The binder covers a mostly helical surface near the N-terminus of holo-ACP synthase from an Actinomycetota bacterium. Small and aliphatic side chains lie at the centre of this patch, with polar ones around them. The binder is an antibody Fv, numbered sequentially along each chain.

Target: MDLVSVARLQHLLAVVGEPFSRKTWTTQEVTDCAGRTESLAARWAAKEATLKALGVGVDEIPMTDIEIYSQQSGAPELALSGRAAAAGRDAGLNCWSVSLSHDSGLAIAFVIGLGA

Starting design: VH: EVQLQQSGPELVQPGASVKISCKTSGYDFILSAVHWVKQSHGKSLEWIGGITPLDDVASYKQSFKDKATLTVDKSSSTAYMELNSLTSEDSAVYYCATSGGTYWGQGTLVTVSA VL: DILLTQSPAILSVSPGERVSFSCRASQSVGDFFHWFQQRINGSPRLLIEYVSTLASGIPSRFSGSGSGTDFTLTINSVESEDIADYYCQQIFTLPATFGSGTKLEIK

Co-folded model of the target and the binder:
Amino acid sequence: MDLVSVARLQHLLAVVGEPFSRKTWTTQEVTDCAGRTESLAARWAAKEATLKALGVGVDEIPMTDIEIYSQQSGAPELALSGRAAAAGRDAGLNCWSVSLSHDSGLAIAFVIGLGA
Amino acid sequence: EVQLQQSGPELVQPGASVKISCKTSGYDFILSAVHWVKQSHGKSLEWIGGITPLDDVASYKQSFKDKATLTVDKSSSTAYMELNSLTSEDSAVYYCATSGGTYWGQGTLVTVSA
Amino acid sequence: DILLTQSPAILSVSPGERVSFSCRASQSVGDFFHWFQQRINGSPRLLIEYVSTLASGIPSRFSGSGSGTDFTLTINSVESEDIADYYCQQIFTLPATFGSGTKLEIK
């Protein structure tokens, strides 16, 4: 589980800009969020929570290797690629579930990785 | 190549308004803020405010909250600053810049005649 | 608001000399600290970002250092093209703020 302040995200977009956003979200994630900053914050929280579940730091795995998709129902789905997928296999985690919410300027994500 | 092209100089009377444009190209306009900076003749740089096109959220220095209005047009990748109720103290060069000051417009001279 | 105090207001040096510009912040700004150059009739130009990282296209004679509240821009061997005003900036908190500037003159 992880929390992200929407105000802090807005600040980083304002003062750092494109270098921060390119490292954090895929093009598809930006499209799926459709201009909603709280939705981007929730996905960032999900990526942080996934790194915690994998037991690795932000410098070890690109954030874009952890991607949150929107299903047609609007439900989020988590997918790992590249180094994140390798870390998941090494940790014995092959099934992932994610839940996102936001309220009062905070975004939260809950991520569970499961193995056989 | 990243470019920020500002609209040309303005000579206006006290009490008028002016709208300065900043047309951008060569970077991801949606996820980067556009900042506006005032420089009076012979003086330092003063941050006015910034706007992020993603959500149209603008932030202002308190002293400019009632003076400046920041907007964006996502379809043309253009940011705007409107200055209202102009006085001689608003005469300055106004710059737009990307986050971190990596790229700057050429500046727009606003002269408020007495 | 975070106040940035630049000193001195004017530096007058000969070509080839080493020169340093000082900037002090009224509170810690972490590494969210930049240096800009502005030549006469020009737009500000980013020199150093995040305290010590040289911006693209900037000559290696420029360097930045410091931490906490005290920051320094250094030109190892001043050249005539370096005649300009130099400004420090913090972006740790909004409103972003600039120092009052230091004018570099070449004798």
């Amino acid at each position: 589980m992880d929390l992200v302040s929407v105000a802090r995200l807005q600040h980083l977009l304002a003062v750092v800009g494109e270098p921060f956003s390119r490292k954090t979200w895929t093009t598809q994630e930006v499209t799926d969020c459709a201009g909603r900053t709280e939705s981007l914050a929730a996905r960032w929280a999900a990526k942080e929570a996934t790194l915690k579940a994998l037991g690795v730091g932000v410098d070890e795995i690109p954030m874009t290797d952890i991607e949150i998709y929107s299903q047609q129902s609007g439900a989020p789905e988590l997918a790992l690629s590249g180094r994140a997928a390798a870390a998941g296999r090494d940790a014995g985690l092959n099934c992932w579930s994610v839940s996102l919410s936001h309220d009062s300027g905070l975004a939260i994500a809950f991520v569970i990785g499961l193995g056989a | 190549e990243v470019q920020l092209q500002q609209s040309g100089p303005e000579l206006v009377q006290p009490g008028a308004s002016v709208k300065i444009s900043c047309k951008t190209s060569g970077y991801d306009f949606i996820l980067s803020a556009v900042h506006w900076v005032k420089q009076s003749h012979g003086k330092s740089l003063e941050w006015i405010g910034g706007i992020t096109p993603l959500d149209d959220v603008a932030s202002y220095k308190q002293s400019f909250k009632d003076k400046a209005t920041l907007t964006v047009d996502k379809s043309s990748s253009t940011a705007y600053m409107e200055l209202n109720s102009l006085t001689s103290e608003d005469s300055a060069v106004y710059y737009c810049a990307t986050s971190g000051g990596t790229y700057w417009g050429q500046g727009t001279l606003v002269t408020v005649s007495a | 608001d975070i106040l940035l105090t630049q000193s001195p207001a004017i530096l007058s040096v000969s070509p080839g000399e080493r020169v340093s510009f000082s900037c002090r912040a009224s509170q810690s700004v972490g590494d969210f600290f930049h240096w800009f150059q502005q030549r006469i009739n020009g737009s500000p130009r980013l020199l150093i970002e995040y305290v010590s990282t040289l911006a693209s296209g900037i000559p290696s004679r420029f360097s930045g250092s410091g931490s906490g509240t005290d920051f320094t821009l250094t030109i190892n061997s001043v050249e005539s093209e370096d005649i300009a005003d130099y400004y420090c900036q913090q972006i740790f908190t909004l409103p972003a703020t600039f120092g009052s500037g230091t004018k570099l003159e070449i004798k």

Every structure here is modelled, and each effect on binding is a computed judgement of that model's interface, not a measurement. Each step adds substitutions to the template, the best design so far, and is compared with it.

## Step 1

Heavy-chain S99A+G100L alters CDR-H3. Heavy-chain Ser99 hydrogen-bonds to the backbone of target Ala14 and rests on Val16, while heavy-chain Gly100 makes a main-chain bond with target Val15. The pair is predicted to be damaging, and the template stays. No reliable binding mode emerges; the missing hydroxyl or the added bulk could be responsible.

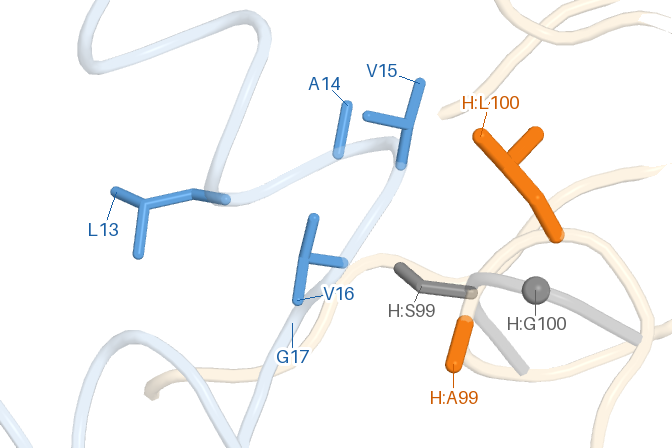
Heavy-chain S99A+G100L is laid onto the template's pose near target Leu13 to Gly17, with old side chains gray, new ones orange and target residues blue. Dashes in these pictures mark polar contacts in a single prediction; the text goes by what most predictions agree on, which may be fewer bonds.

## Step 2

Heavy-chain Y27R+D28Y+V57H comes with light-chain Y50V. Heavy-chain Tyr27 grazes target Glu18, and heavy-chain Asp28 holds a like charge near it. Heavy-chain Val57 and light-chain Tyr50 just reach target Gln10 and Val16, respectively. The set is predicted to be damaging and is dropped. It should ease charge repulsion, yet the complex cannot be modelled with confidence, so the cause is unclear.

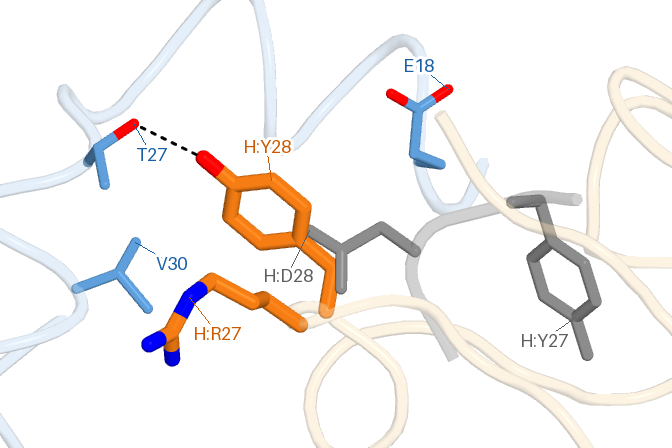
Heavy-chain Y27R+D28Y is shown with target Glu18, Thr27 and Val30.

## Step 3

Heavy-chain S99P joins light-chain I91L. The serine contacts target Ala14 and Val16, and the isoleucine lies against target Val15. This combination is predicted to be strongly advantageous and becomes the template.

Heavy-chain Pro99 sits against target Ala14, Val15 and Val16, and light-chain Leu91 keeps the Val15 contact. Heavy-chain Ser32 and Thr52 also gain packing on target Glu18 and Leu13, respectively. A rigid, nonpolar ring plausibly suits this hydrophobic stretch better than a hydroxyl, though the two substitutions share the credit.

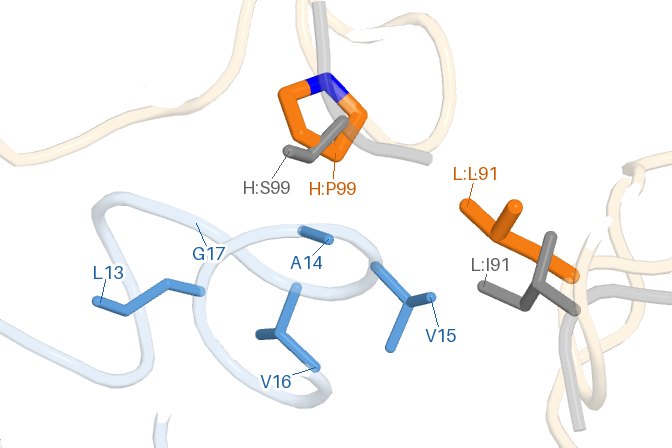
Heavy-chain S99P and light-chain I91L are shown with target Leu13 to Gly17.

## Step 4

Heavy-chain T52I+L54V changes CDR-H2, where the threonine touches target Leu13 and the leucine touches Gly35 and Leu40. The pair is predicted to be advantageous and is carried forward.

Heavy-chain Ile52 spans target Gln10 and Leu13, while the shorter heavy-chain Val54 keeps only Gly35. Heavy-chain Leu31 now reaches target Leu13, and heavy-chain Ser32 bonds to the Glu18 backbone. Better burial of Leu13 may outweigh the losses, which include a bond from heavy-chain Asp28 to target Glu18 and the packing of light-chain Leu94 on target Val15.

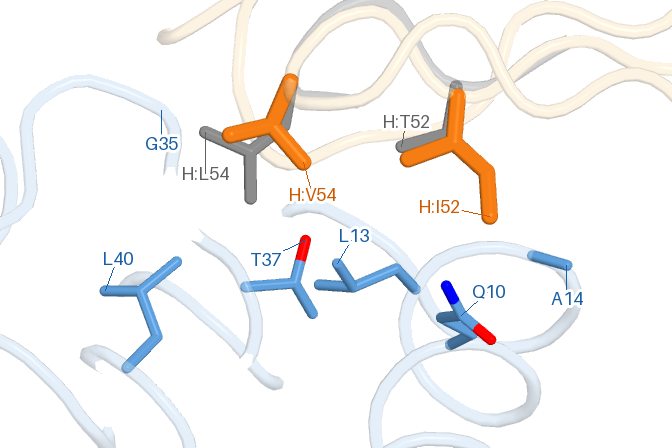
Heavy-chain T52I+L54V is shown with target Gln10, Leu13, Gly35 and Leu40.

## Step 5

Heavy-chain G100A+T102G replaces a glycine that brushes target Val15 and a threonine with no lasting target contact. The substitutions are predicted to be damaging, so neither is kept. Contacts are essentially unchanged and offer no explanation, though moving a glycine could alter the loop's preferred shape.

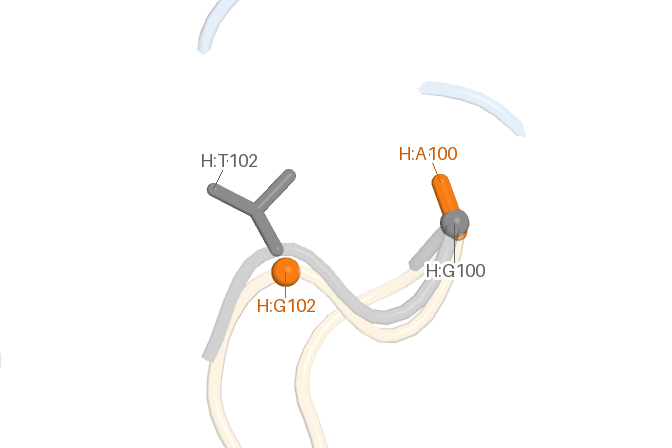
Heavy-chain G100A+T102G is shown with no target residue close enough to draw.

## Step 6

In heavy-chain I52L+D55F, the isoleucine starts on target Gln10 and Leu13, and the aspartate hydrogen-bonds to Gln10 and Thr37. The change is predicted to be severely damaging and is discarded. The Fv docks differently, with heavy-chain Leu52 on target Val16 and Phe20, and heavy-chain Phe55 on target Phe20, Lys23 and Met63. Losing a polar anchor may let the loop drift to another hydrophobic patch.

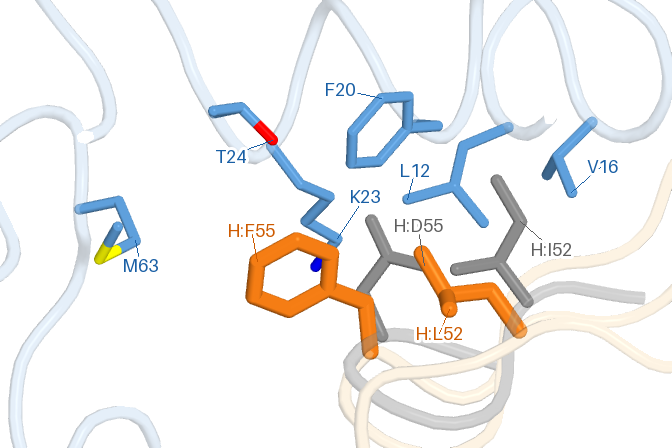
Heavy-chain I52L+D55F is shown near target Val16, Phe20, Lys23 and Met63, with the old binder laid onto the new pose.

## Step 7

Heavy-chain L31F+V54F accompanies light-chain L91I+T93S. Heavy-chain Leu31 nestles among target Leu13, Ser21, Trp25 and Val30, its backbone bonded to Ser21, and heavy-chain Val54 meets target Gly35. Light-chain Leu91 rests on target Val15, and light-chain Thr93 skims His11. Together they are predicted to be highly damaging, leaving the template unchanged.

Heavy-chain Phe54 spreads from target Val30 to Leu40, but heavy-chain Phe31 loses Leu13, Trp25 and the Ser21 bond. Heavy-chain Tyr27 and Ser32 lose their packing on target Glu18. The rings may be pushing CDR-H1 out of place.

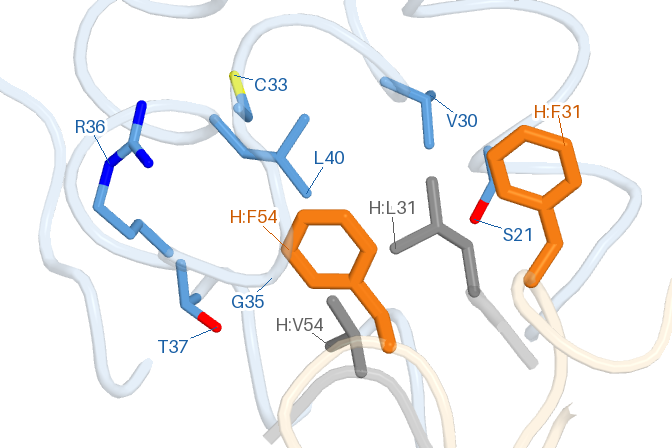
Heavy-chain L31F+V54F is shown with target Ser21, Val30, Gly35 and Leu40.

## Step 8

Heavy-chain D28N+I30T+A58T is combined with light-chain G30E. Only the aspartate reaches the target, lightly, at Glu18. The set is predicted to be advantageous and forms the new template.

No contact is gained, and light-chain Phe32 loosens from target Val15, so the contacts do not account for the result. Removing a negative charge near target Glu18 may help, but that substitution is not isolated.

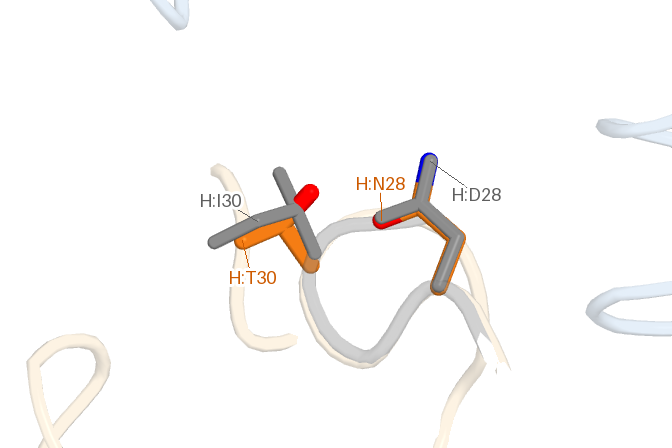
Heavy-chain D28N+I30T is shown with no target residue within drawing range.

## Step 9

Heavy-chain P99S and light-chain L91I restore the starting residues. The proline covers target Ala14 to Gly17, and the leucine contacts Val15. The reversal is predicted to be very damaging and is not adopted.

Heavy-chain Ser99 bonds to the backbone of target Leu13 and Ala14 but packs only on Val16. CDR-H1 loses its bonds to target Ser21 and Glu18. This mirrors step 3 and suggests that the proline and leucine pairing helps seat CDR-H1.

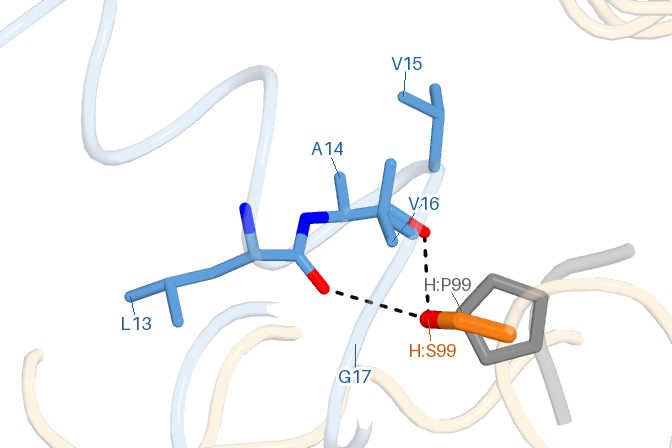
Heavy-chain P99S is shown with target Leu13 to Gly17.

## Step 10

Heavy-chain L31Y is paired with light-chain F32P. The leucine contacts target Leu13, Ser21 and Val30, and the phenylalanine grazes Val15 and Val16. The pair is predicted to be strongly damaging and is set aside. Light-chain Pro32 settles on target Val15, but heavy-chain Tyr31 trades target Leu13 and Ser21 for Leu40. As in step 7, an aromatic ring seems a poor fit at heavy-chain 31.

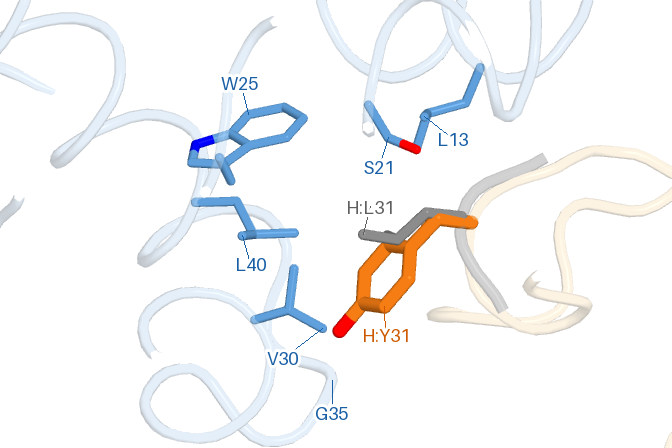
Heavy-chain L31Y is shown with target Leu13, Ser21, Val30 and Leu40.

## Step 11

Heavy-chain D56G+P99S goes with light-chain V51T+L94E. The proline lies along target Ala14 to Gly17, light-chain Leu94 is back on target Val15 in this template, and the other two make no stable contact. The variant is predicted to be severely damaging and is rejected. Its docking is uncertain, but losing the proline and placing a charge beside target Val15 are both plausible causes.

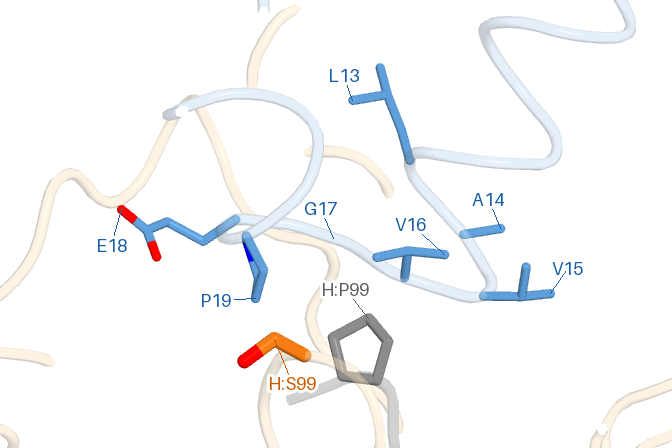
Heavy-chain P99S is laid onto the template's pose beside target Leu13 to Pro19.

## Step 12

Heavy-chain Y27F+L31Q+P99I comes with light-chain L91M. In that order, the old residues touch target Glu18; Leu13, Ser21 and Val30; Ala14 to Gly17; and Val15. These substitutions are predicted to be highly damaging, and the template stands. No dependable pose results, and with so much of the interface altered, no single cause can be assigned.

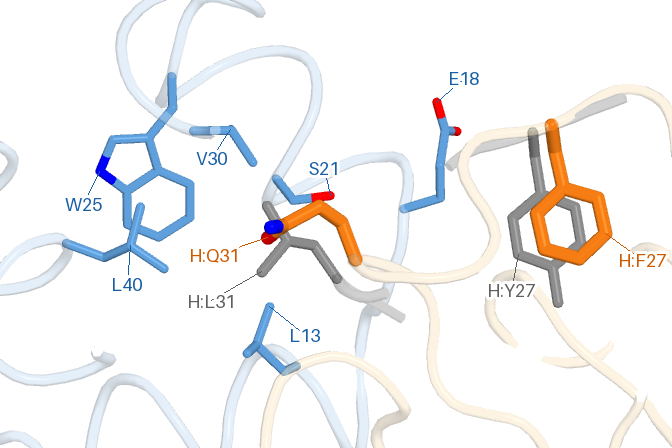
Heavy-chain Y27F+L31Q is laid onto the template's pose near target Leu13, Glu18, Ser21 and Val30.

## Step 13

Heavy-chain V54L+P99Y replaces the valine on target Gly35 and the proline on Ala14 to Gly17. The pair is predicted to be very damaging and goes no further. The model finds no convincing placement. Earlier templates dock with leucine at heavy-chain 54, so the bulky tyrosine is the likelier obstacle.

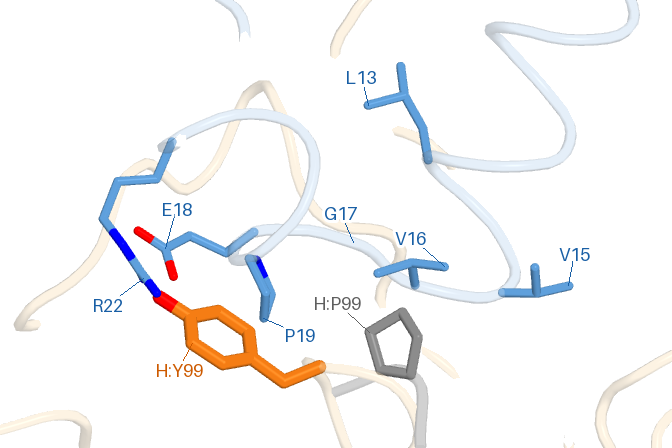
Heavy-chain P99Y is laid onto the template's pose near target Val15, Val16, Gly17 and Glu18.

## Step 14

Light-chain Y50S+L94R changes a tyrosine that skims target Val16 and a leucine resting on Val15. This step is predicted to be strongly damaging and is abandoned.

Neither new residue holds a target contact, and light-chain Leu91 also leaves target Val15. CDR-H1 loses its bonds to target Ser21 and Glu18. The polar replacements probably strip the nonpolar cover from the two target valines, loosening the wider interface.

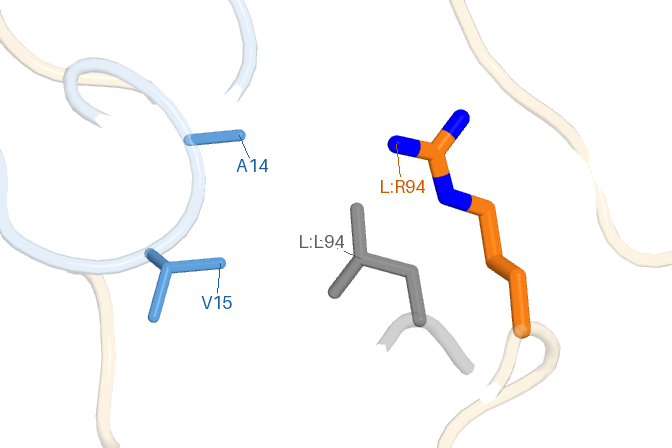
Light-chain L94R is shown with target Ala14 and Val15.

## Step 15

Heavy-chain L31P and light-chain L91M replace two leucines, the first on target Leu13, Ser21 and Val30, the second on Val15. The pair is predicted to be damaging and is not retained.

Light-chain Met91 keeps target Val15. Heavy-chain Pro31 keeps target Val30 and Ser21, bond included, but misses Leu13, which also loses its main-chain bond with heavy-chain Ala33. Proline may be too short to fill this site.

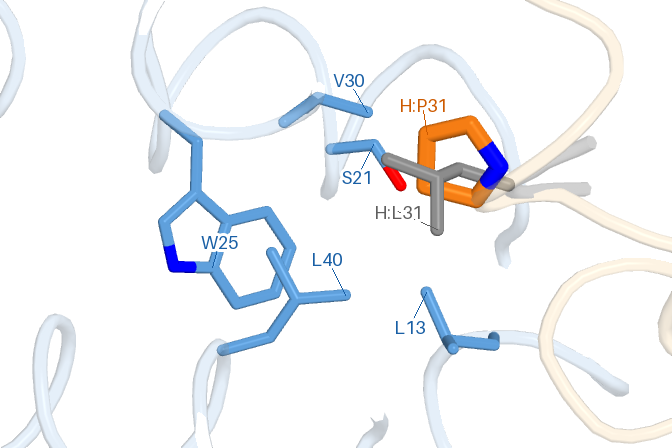
Heavy-chain L31P is shown with target Leu13, Ser21, Trp25 and Val30.

## Step 16

Heavy-chain I52V+V54N is joined by light-chain F32M+L94M. Heavy-chain Ile52 contacts target Gln10 and Leu13, and heavy-chain Val54 contacts Gly35. Light-chain Phe32 brushes target Val15 and Val16, and light-chain Leu94 sits on Val15. The combination is predicted to be severely damaging, so the template remains.

Heavy-chain Asn54 adds hydrogen bonds to target Thr37 and the Gly35 backbone. However, heavy-chain Val52 loses target Gln10, and both methionines only graze Val15. The new bonds apparently cannot make up for thinner packing.

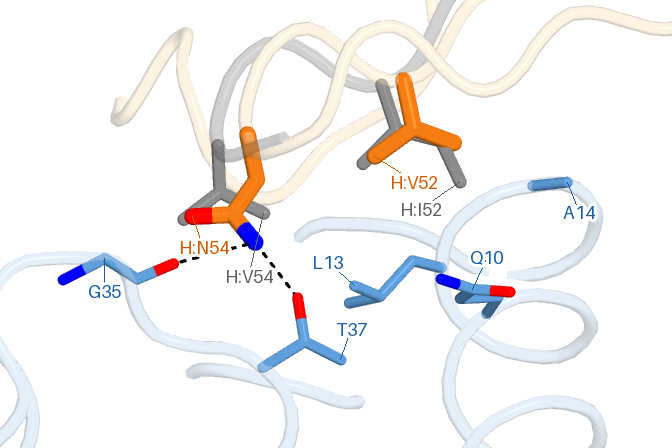
Heavy-chain I52V+V54N is shown with target Gln10, Leu13, Gly35 and Thr37.

## Step 17

Heavy-chain L31R is tried with light-chain L91I. The heavy-chain leucine touches target Leu13, Ser21 and Val30, and the light-chain one touches Val15. The pair is predicted to be highly damaging and is dropped. No trustworthy complex forms in the model. A long, charged arginine probably suits this largely nonpolar site poorly, though the isoleucine may contribute.

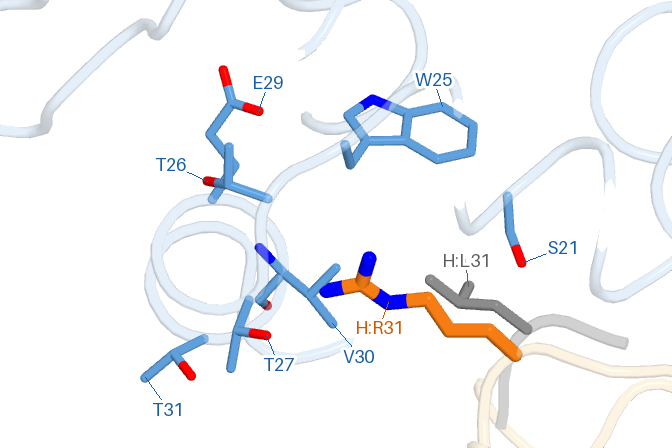
Heavy-chain L31R is laid onto the template's pose near target Ser21, Trp25, Glu29 and Val30.

## Step 18

Heavy-chain V54L+P99T alters the residues on target Gly35 and on Ala14 to Gly17. The change is predicted to be very damaging and is not kept.

Heavy-chain Leu54 regains target Leu40, and heavy-chain Thr99 matches the proline's contacts while bonding to the target Ala14 backbone. Yet heavy-chain Tyr27 loses target Glu18, and heavy-chain Leu31 loses Leu13 and its Ser21 bond. Proline may therefore matter for loop geometry as well as packing, although the longer leucine could also displace CDR-H1.

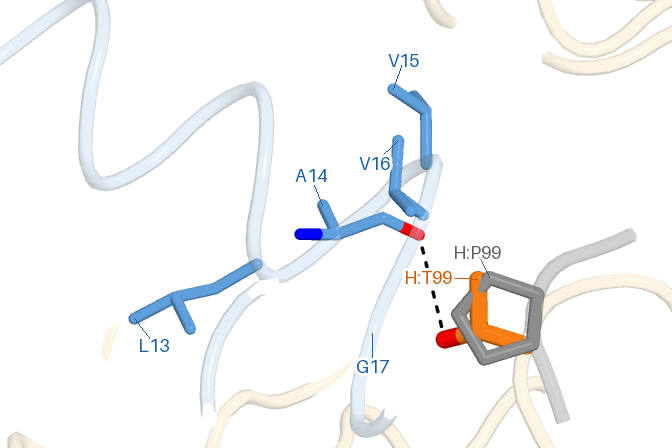
Heavy-chain V54L+P99T is represented by its P99T substitution, shown with target Leu13 to Gly17.

## What the target wants

The best design comes from step 8 and carries heavy-chain D28N+I30T+T52I+L54V+A58T+S99P with light-chain G30E+I91L. It is predicted to bind far better than the start, with moderate confidence in the modelled interface.

Final design: VH: EVQLQQSGPELVQPGASVKISCKTSGYNFTLSAVHWVKQSHGKSLEWIGGIIPVDDVTSYKQSFKDKATLTVDKSSSTAYMELNSLTSEDSAVYYCATPGGTYWGQGTLVTVSA VL: DILLTQSPAILSVSPGERVSFSCRASQSVEDFFHWFQQRINGSPRLLIEYVSTLASGIPSRFSGSGSGTDFTLTINSVESEDIADYYCQQLFTLPATFGSGTKLEIK

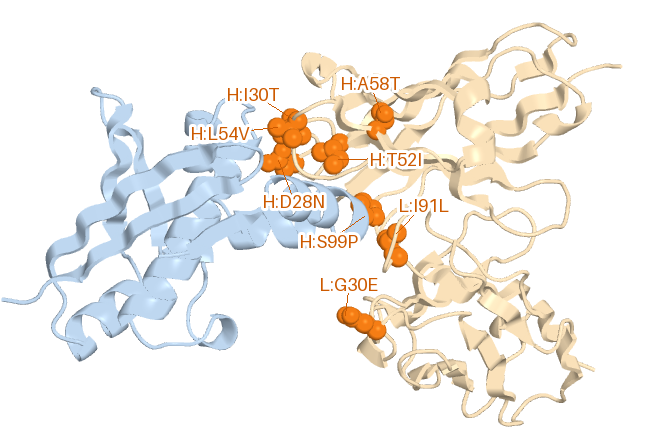
The final complex is shown with the target pale blue, the binder pale orange and the side chains that differ from the start as orange spheres.

The predictions favor compact, nonpolar cover over target Leu13 to Gly17, with the caveat that no substitution is tested alone. That means proline at heavy-chain 99, leucines at light-chain 91 and 94 against target Val15, and isoleucine at heavy-chain 52 against target Gln10 and Leu13. Leucine at heavy-chain 31 bridges target Leu13, Ser21 and Val30, and a small valine at heavy-chain 54 suffices at target Gly35.

Hydrogen bonds frame this core. Heavy-chain Ala33, His35 and Ser32 bond to the target backbone at Leu13, Ala14 and Glu18, respectively. Heavy-chain Asp55 bonds to target Gln10, and the backbones of heavy-chain Leu31 and light-chain Phe92 bond to target Ser21 and His11. Beside target Glu18, the favored design has tyrosine at heavy-chain 27 and a neutral residue at 28.

The predictions disfavor variants with aromatic rings at heavy-chain 31, 54, 55 or 99, charges at heavy-chain 31 or light-chain 94, or a replacement for heavy-chain Gly100. They also give no reward for extra bonds or packing around target Gly35, Thr37 and Leu40 when the fit on Leu13, Val15, Glu18 or Ser21 loosens.